# Designing a minibinder against a MarR family regulator

The target was a DNA-binding MarR family transcriptional regulator from Pseudonocardiaceae.

Target sequence: MSDYVDPAERPLPPTALRRLVSWQLSQAGARSHQLVAGKLAAEGLRKHHHAVLAALLEFGGMTQAELGRRLGVDRSDMVAIINALEAEHLVRRNPDPEDRRRNIVVATSETARVLARTDVLVDEANAELLAELSGAEREQLYDLLVRITRMPAR

Starting binder: GAEEVLRMVEDLIQEIEDDLAGTDNFDIKNRKRRSLIILKFLRKKVRQAKAAGDEKETEEVKIMRLAVKEIYEPHLALLEAAA

Folding the sequences together gives this model.
């Protein structure tokens, strides 16, 4: 459950917090998480399950250890995620030809269908989050956030 | 079959790439970029199926066709709205 509470449903937070950009970022993040989680649930997906599929589709097959490092997900959680995705036929485990003691996880063609649909749903969640902003303001916000998170631009 | 799906994917990639430079809307441009990532994955899968000599309508080819359609239909709606 997200920590986000609709501002109309709670007492005004103190100015000591509301004045901080970092606090506002935390509140926006919590709201974003709630909106995105709701949309992904319509496809039966949780956030980390979706992230695994997205990584495999974009970057190609990789080991469970590589996925864990890329996504910041610990080993036991990653095993559970991969098992669930394999049961849904969204990923496959293939033996690593370089090291038979491990598997390369690959996305299936069904993952492309799931991500095509969830991309639309995630865009809807993002549009709802940013509804009060113009297109120019959304672009500016993105550029500012990339600078403070130190991520590569898209 | 696989040949048909490959043409669909390659045509849609080209259409989106051609249209991307002229797209000023931040959200629409982002949607097109994400669609390209998925389409390039599909292109690779379809090329593999074609190279294997599978020209018939396998289950995997059917899944890939549906994936292309699920990208294409929202893209087409965006073009119609812009007109």
């Amino acid at each position: 459950m997200s920590d986000y509470v609709d501002p109309a449903e709670r007492p005004l937070p103190p100015t000591a917090l509301r004045r901080l950009v970092s606090w506002q970022l935390s509140q926006a993040g919590a709201r974003s998480h709630q909106l995105v989680a709701g949309k992904l649930a319509a496809e039966g997906l949780r956030k980390h399950h979706h992230a695994v599929l997205a990584a495999l589709l974009e970057f190609g097959g990789m080991t469970q250890a590589e996925l864990g490092r890329r996504l910041g997900v610990d080993r036991s959680d990653m095993v559970a995620i991969i098992n669930a995705l394999e049961a849904e036929h969204l990923v496959r485990r293939n033996p690593d030809p370089e090291d038979r003691r491990r598997n390369i996880v690959v996305a299936t063609s069904e993952t492309a269908r799931v991500l095509a649909r969830t991309d639309v749903l995630v865009d809807e969640a993002n549009a709802e989050l940013l509804a009060e902003l113009s297109g120019a303001e959304r672009e500016q916000l993105y550029d500012l956030l990339v600078r403070i998170t130190r991520m590569p631009a898209r | 079959g696989a040949e048909e799906v490959l043409r669909m994917v390659e045509d849609l990639i080209q259409e989106i790439e051609d249209d991307l430079a002229g797209t000023d809307n931040f959200d629409i441009k982002n949607r097109k970029r994400r669609s390209l990532i998925i389409l390039k994955f599909l292109r690779k899968k379809v090329r593999q199926a074609k190279a294997a000599g599978d020209e018939k309508e396998t289950e995997e080819v059917k899944i890939m066709r549906l994936a292309v359609k699920e990208i294409y239909e929202p893209h087409l709606a965006l073009l119609e709205a812009a007109a």

All structures and binding outcomes described here are computed predictions, not measurements.

1. The first candidate carried E60->D, in the binder's third helix, where the glutamate was hydrogen-bonded to target S109. The calculation favored it, and it became the running best. Aspartate kept the hydrogen bond, and binder K45 now also rested against S109. The shorter side chain may have let the two proteins sit more snugly there.

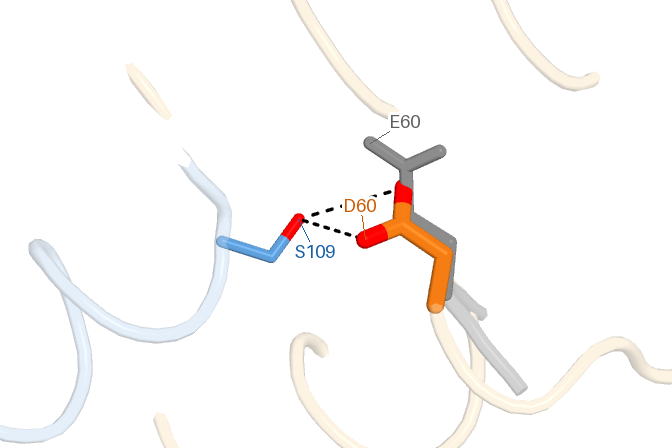
E60->D beside target S109, with the old side chain in gray, the new one in orange and the target in blue. These views use one predicted model apiece and draw its polar contacts as dashes; the text follows the consensus of the predictions, so the two can differ.

2. Next came I37->R/F41->Y/M64->N/E70->D. In the binder's second helix, I37 lay against target E58, and F41 nestled among target L57, A107, T108 and A112. In the third, M64 grazed target S109, while E70 formed salt bridges to target R113 and R117. The set was predicted to be severely deleterious and was dropped. No reliable complex emerged, so a hydroxyl in a largely nonpolar pocket and a shortened reach to the arginines were only suspects.

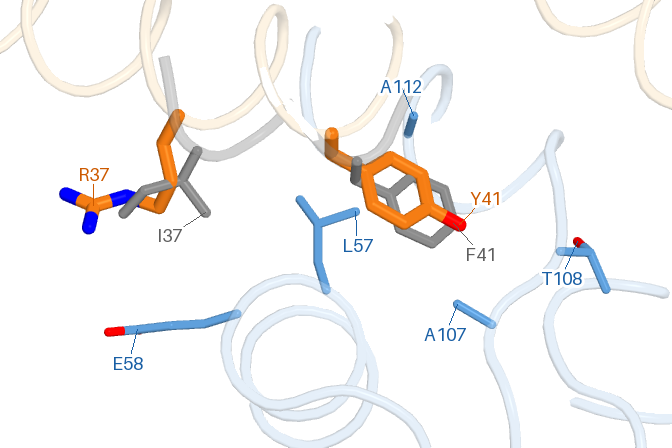
F41->Y and I37->R with target L57, E58, A107, T108 and A112.

3. F41->L changed only the ring held by target L57, A107, T108 and A112. This candidate was a far poorer predicted binder than the running best, and could not be placed on the target with confidence. Since leucine is also hydrophobic, the pocket probably needed the size and flat shape of phenylalanine.

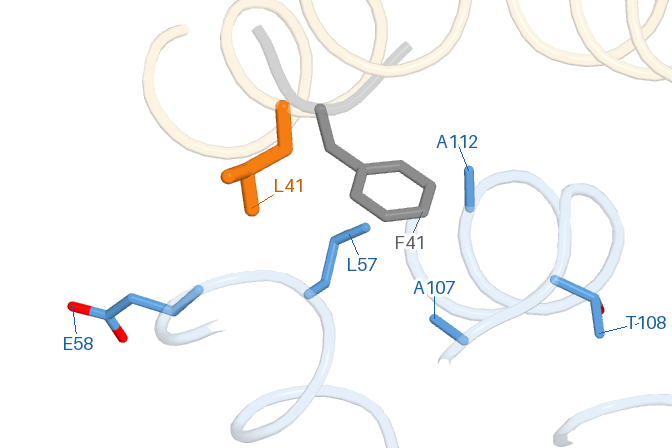
F41->L with target L57, E58, A107, T108 and A112.

4. D27->N/R34->F/I38->V/D60->E combined three second-helix mutations with a reversal at position 60. Binder D27 had paired with target R138, R34 with target D119 and D123, and D60 with target S109, while I38 sat against target L57, A112, L115 and A116. The calculation strongly disfavored the combination. N27 only brushed R138, F34 lay on L115 and D119 without salt bridges, and V38 fell short of L115 and A116. E60 kept its hydrogen bond, but binder K45 left S109. A new salt bridge from binder R31 to D119 apparently could not offset these losses.

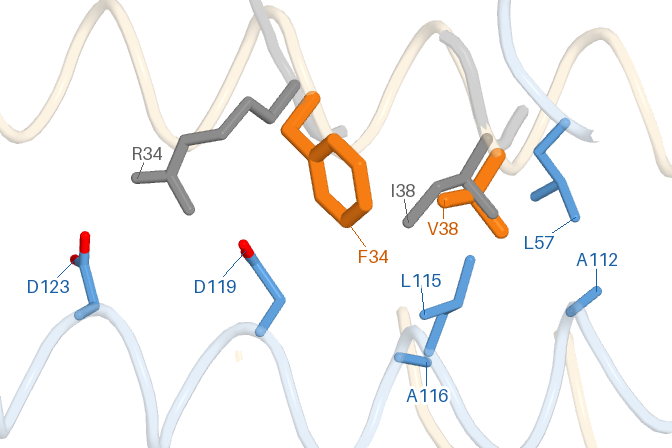
I38->V and R34->F with target L57, A112, L115, A116, D119 and D123.

5. In E55->D/I63->T/I71->V, binder E55 was a loop residue with no lasting target contact, and the third-helix residues I63 and I71 leaned on target S109 and A116, respectively. The mutations were predicted to boost binding, and all were carried forward. T63 touched target R113 as well as S109, V71 scarcely reached A116, and D55 stayed clear of the target. A small polar side chain plausibly suited the polar surface facing position 63, though it was not tested alone.

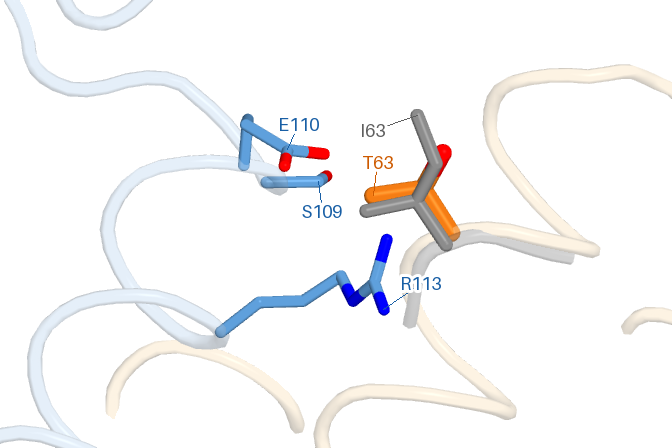
I63->T with target S109, E110 and R113.

6. K45->S replaced a second-helix lysine that touched target S109 and lay near the like charge of target R92. It was predicted to be neutral and was not kept. Serine removed the positive charge but nearly lost touch with S109, so relief from repulsion may have been canceled by poorer packing.

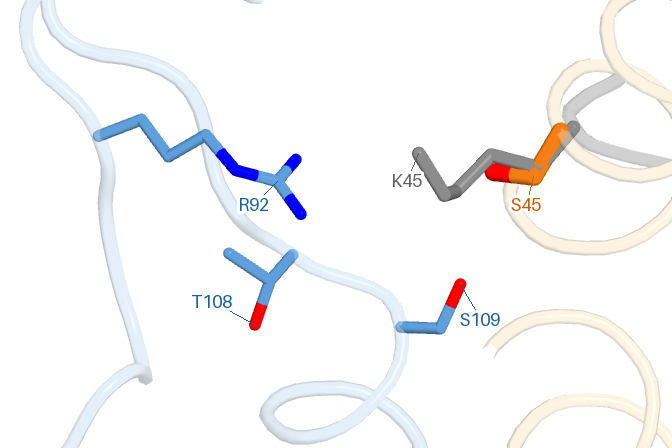
K45->S with target R92, T108 and S109.

7. R47->E reversed the charge of a second-helix residue that had no persistent contact with the target. The calculation showed no real preference, and the running best stood. Glutamate made no lasting contact either, which probably explained the indifference.

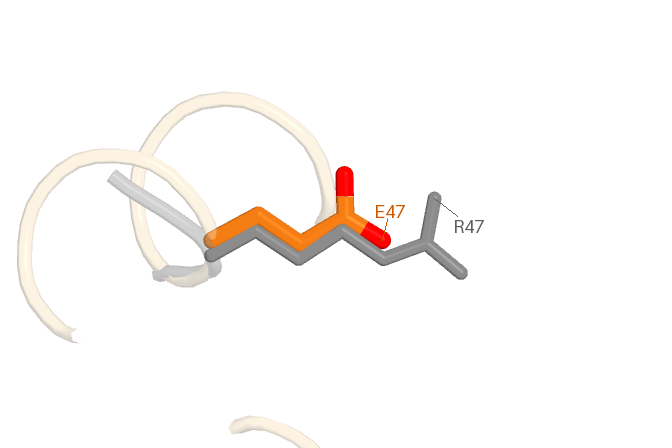
R47->E, with no target residue near enough to be drawn.

8. V46->A/R47->E/K56->E altered two second-helix residues and one in the following loop, none steadily touching the target. The trio was predicted to be harmless but no improvement, and was set aside. The new side chains also stayed off the interface, and an added contact between binder F26 and target R138 made no evident difference.

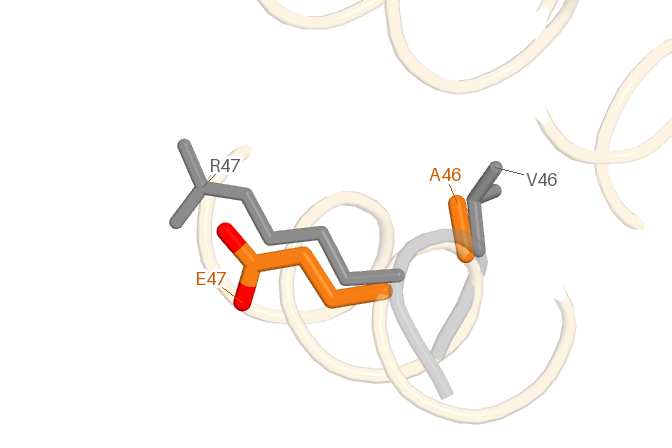
V46->A and R47->E, with no target residue within drawing range.

9. Then came D27->E/K32->S/K45->L/K56->E. Binder D27 formed a salt bridge to target R138, K45 touched target S109 close to target R92, and K32 and K56 had no regular partners. This was a better predicted binder and took over as the running best. E27 kept the salt bridge and L45 lay against S109, while S32 and E56 remained out of contact and binder R34 lost its link to target D123. Unlike serine, leucine removed the charge near R92 while preserving the packing. That was an attractive explanation, but the other mutations could have contributed.

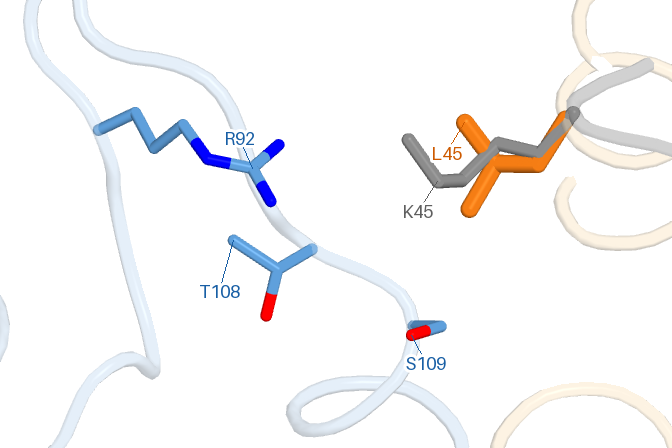
K45->L with target R92, T108 and S109.

10. E27->I/K29->H/R34->I/L45->M ran along the second helix. Binder E27 and R34 held salt bridges to target R138 and D119, respectively, K29 skimmed target E139, and L45 rested on target S109. Predicted binding diminished, and the candidate was discarded. I27 and H29 had no steady partners, I34 touched D119 without a charge to match it, and binder T63 lost a contact with target E110. M45 reached target T108 as well as S109, and binder I38 and M64 each gained packing, but the missing ion pairs probably mattered more.

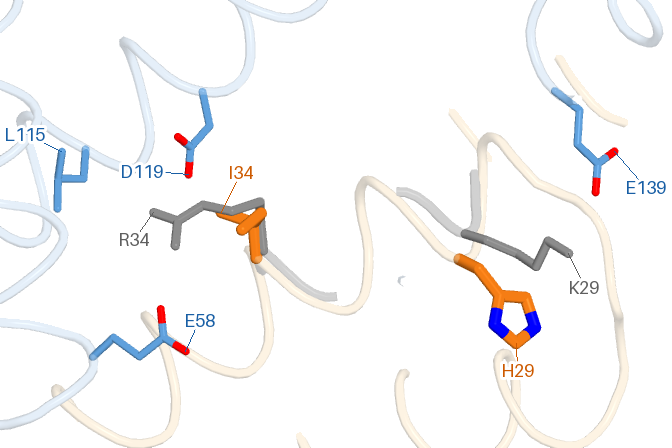
R34->I and K29->H with target E58, L115, D119 and E139.

11. I38->D changed the second-helix residue seated against target A112, L115 and A116. On its own it was predicted to be very harmful, and no trustworthy binding arrangement was found. A carboxylate buried against this nonpolar patch would give up its water with no positive partner in return, the likely reason for the collapse.

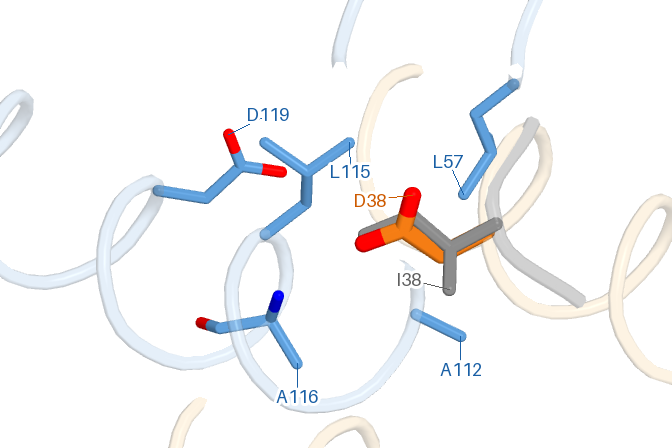
I38->D laid onto the earlier design's pose, with target L57, A112, L115, A116 and D119.

12. R31->G/R34->E/F41->Y/L66->F involved both contacting helices. Binder R31 lay across target V120 and paired with D123, R34 paired with target D119, F41 filled the pocket by target L57, and L66 leaned on target R113. The candidate was heavily disfavored by the calculation and yielded no dependable complex. Removing both arginines and facing an acidic patch with glutamate could have sufficed, so the tyrosine could not be blamed separately.

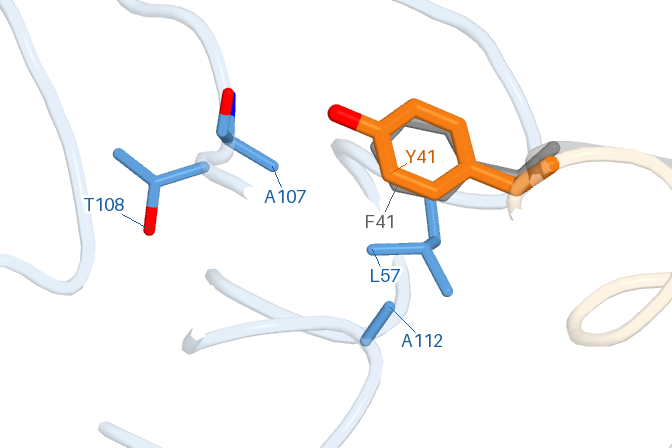
F41->Y with target L57, A107, T108 and A112.

13. With E27->D/D60->Y/V71->A, the binder residues replaced were a salt-bridge partner of target R138, a hydrogen-bond partner of target S109, and a valine just within reach of target A116. The result was a poorer predicted binder than the running best. Y60 merely grazed S109, A71 stayed marginal, and D27 lost R138, although aspartate had reached it in earlier designs. Binder L42 gained S109, but T63 lost target S109 and E110, and R31 lost target V120. The bulky tyrosine may have unsettled the fit around S109.

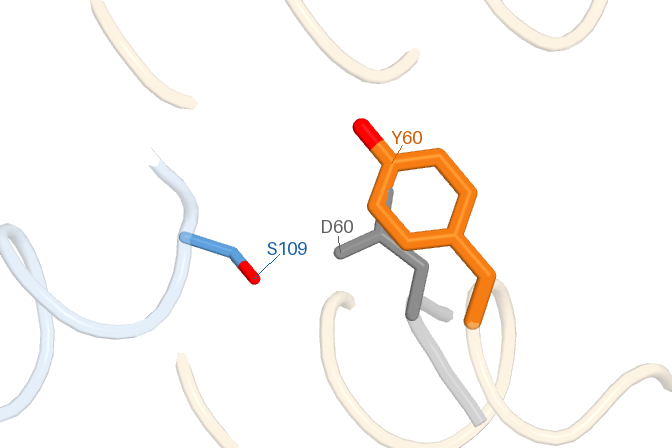
D60->Y beside target S109.

14. R33->K/K44->E/V61->I changed a second-helix arginine near the like-charged target R154, plus two binder residues without stable contacts. The predicted effect was neutral, so none was retained. K33 only brushed R154, and E44 and I61 stayed off the target. Lysine kept the positive charge, so any repulsion may have changed little.

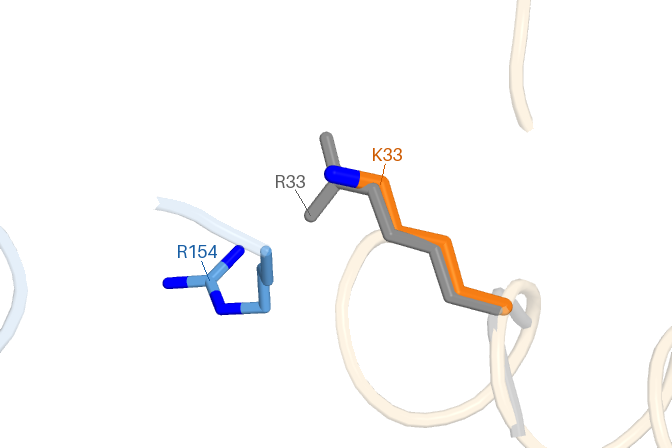
R33->K beside target R154.

15. In K29->M/I37->L/L66->F/A67->D, binder K29 had glancing contact with target E139 and I37 lay on target E58. In the third helix, L66 touched target R113, and A67 fitted against target A112 and R113. These mutations were predicted to diminish binding sharply. M29 reached target R154, L37 kept E58, and D67 even formed a salt bridge to R113. However, F66 hardly touched R113, binder D60 and T63 both lost target S109, and R31 lost target V120. A larger, charged residue in alanine's tight spot may have pushed the helix away.

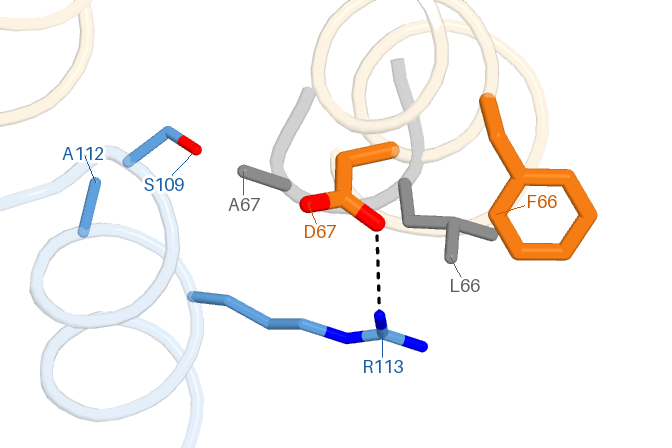
A67->D and L66->F with target S109, A112 and R113.

16. E27->L/R34->E/F41->I replaced the binder's salt-bridge partners for target R138 and D119, along with the ring among target L57, A107, T108 and A112. The combination was predicted to be highly deleterious. The binder adopted a different pose, with L27 and E34 out of steady contact and I41 against target L57, A112, L115 and A116. With the ring and both ion pairs gone, presumably too little held the original arrangement.

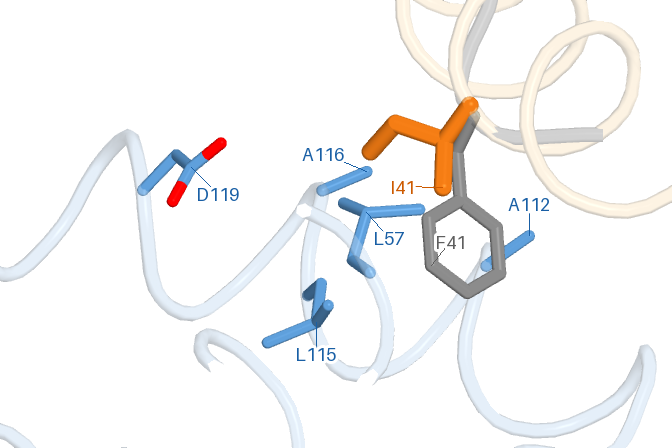
F41->I, with the old binder laid onto the new pose, among target L57, A112, L115, A116 and D119.

17. F26->W/R34->K/L45->K/P74->K reached from the second helix to the third. Binder F26 lay against target E139, Y142 and R154, R34 paired with target D119, and L45 and P74 touched target S109 and V120, respectively. The calculation disfavored it relative to the running best. W26 lost R154, K34 switched to target D123, and K45 only skimmed target A107 and S109. K74 kept V120 and paired with D119, but binder E70 lost its salt bridge to target R117, and R31 and T63 each lost packing. The new ion pairs seemingly did not repay these scattered losses.

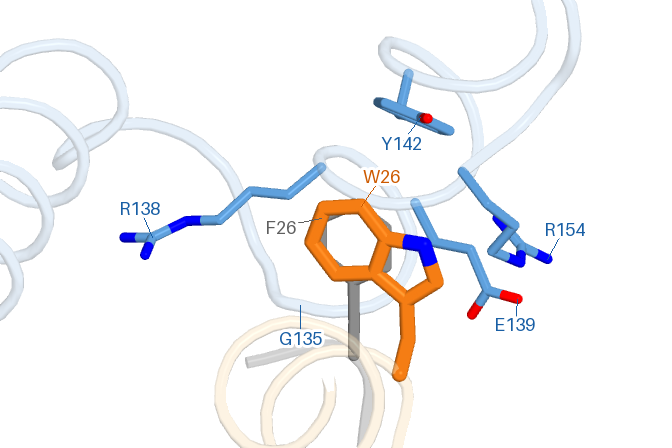
F26->W with target G135, R138, E139, Y142 and R154.

The best design overall was candidate 9, carrying D27->E/K32->S/K45->L/E55->D/K56->E/E60->D/I63->T/I71->V. It was a far better predicted binder than the start, with a confidently modelled interface that included a hydrogen bond from binder T63 to target E110.

Final binder: GAEEVLRMVEDLIQEIEDDLAGTDNFEIKNRSRRSLIILKFLRKLVRQAKAAGDDEETEDVKTMRLAVKEVYEPHLALLEAAA

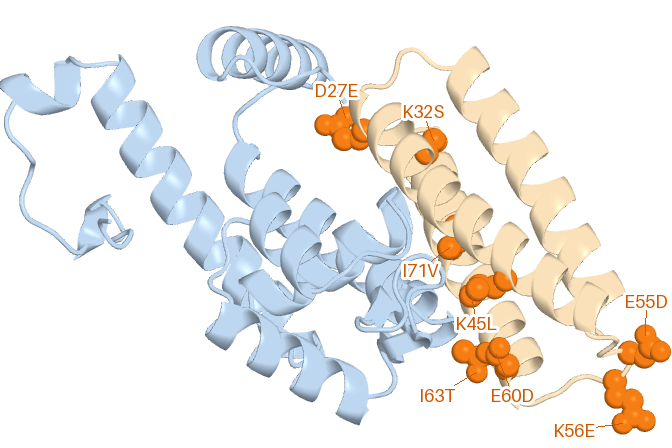
The final complex, with the target in pale blue, the binder in pale orange and side chains that differ from the start as orange spheres.

For this target, the predictions favored a nonpolar center on the binder's second helix: phenylalanine at 41 against target L57, A107, T108 and A112, and isoleucine at 38 against target A112, L115 and A116. Leucine at 41 and aspartate at 38 were each enough to wreck the predicted complex. Around target S109, the calculation preferred aspartate at binder position 60 and, on evidence from combined mutations, threonine at 63 and uncharged leucine at 45.

The favored designs also matched the surrounding charges, with binder R31 and R34 facing target D123 and D119, and binder E27 and E70 facing target R138 and R113/R117. They kept binder F26 against target Y142 and a small alanine at 67. Candidates that stripped those charges, or added bulk at 60, 66 or 67, were disfavored, though always with other mutations present. Changes confined to noncontacting binder positions such as 46, 47 and 56 were predicted to matter little.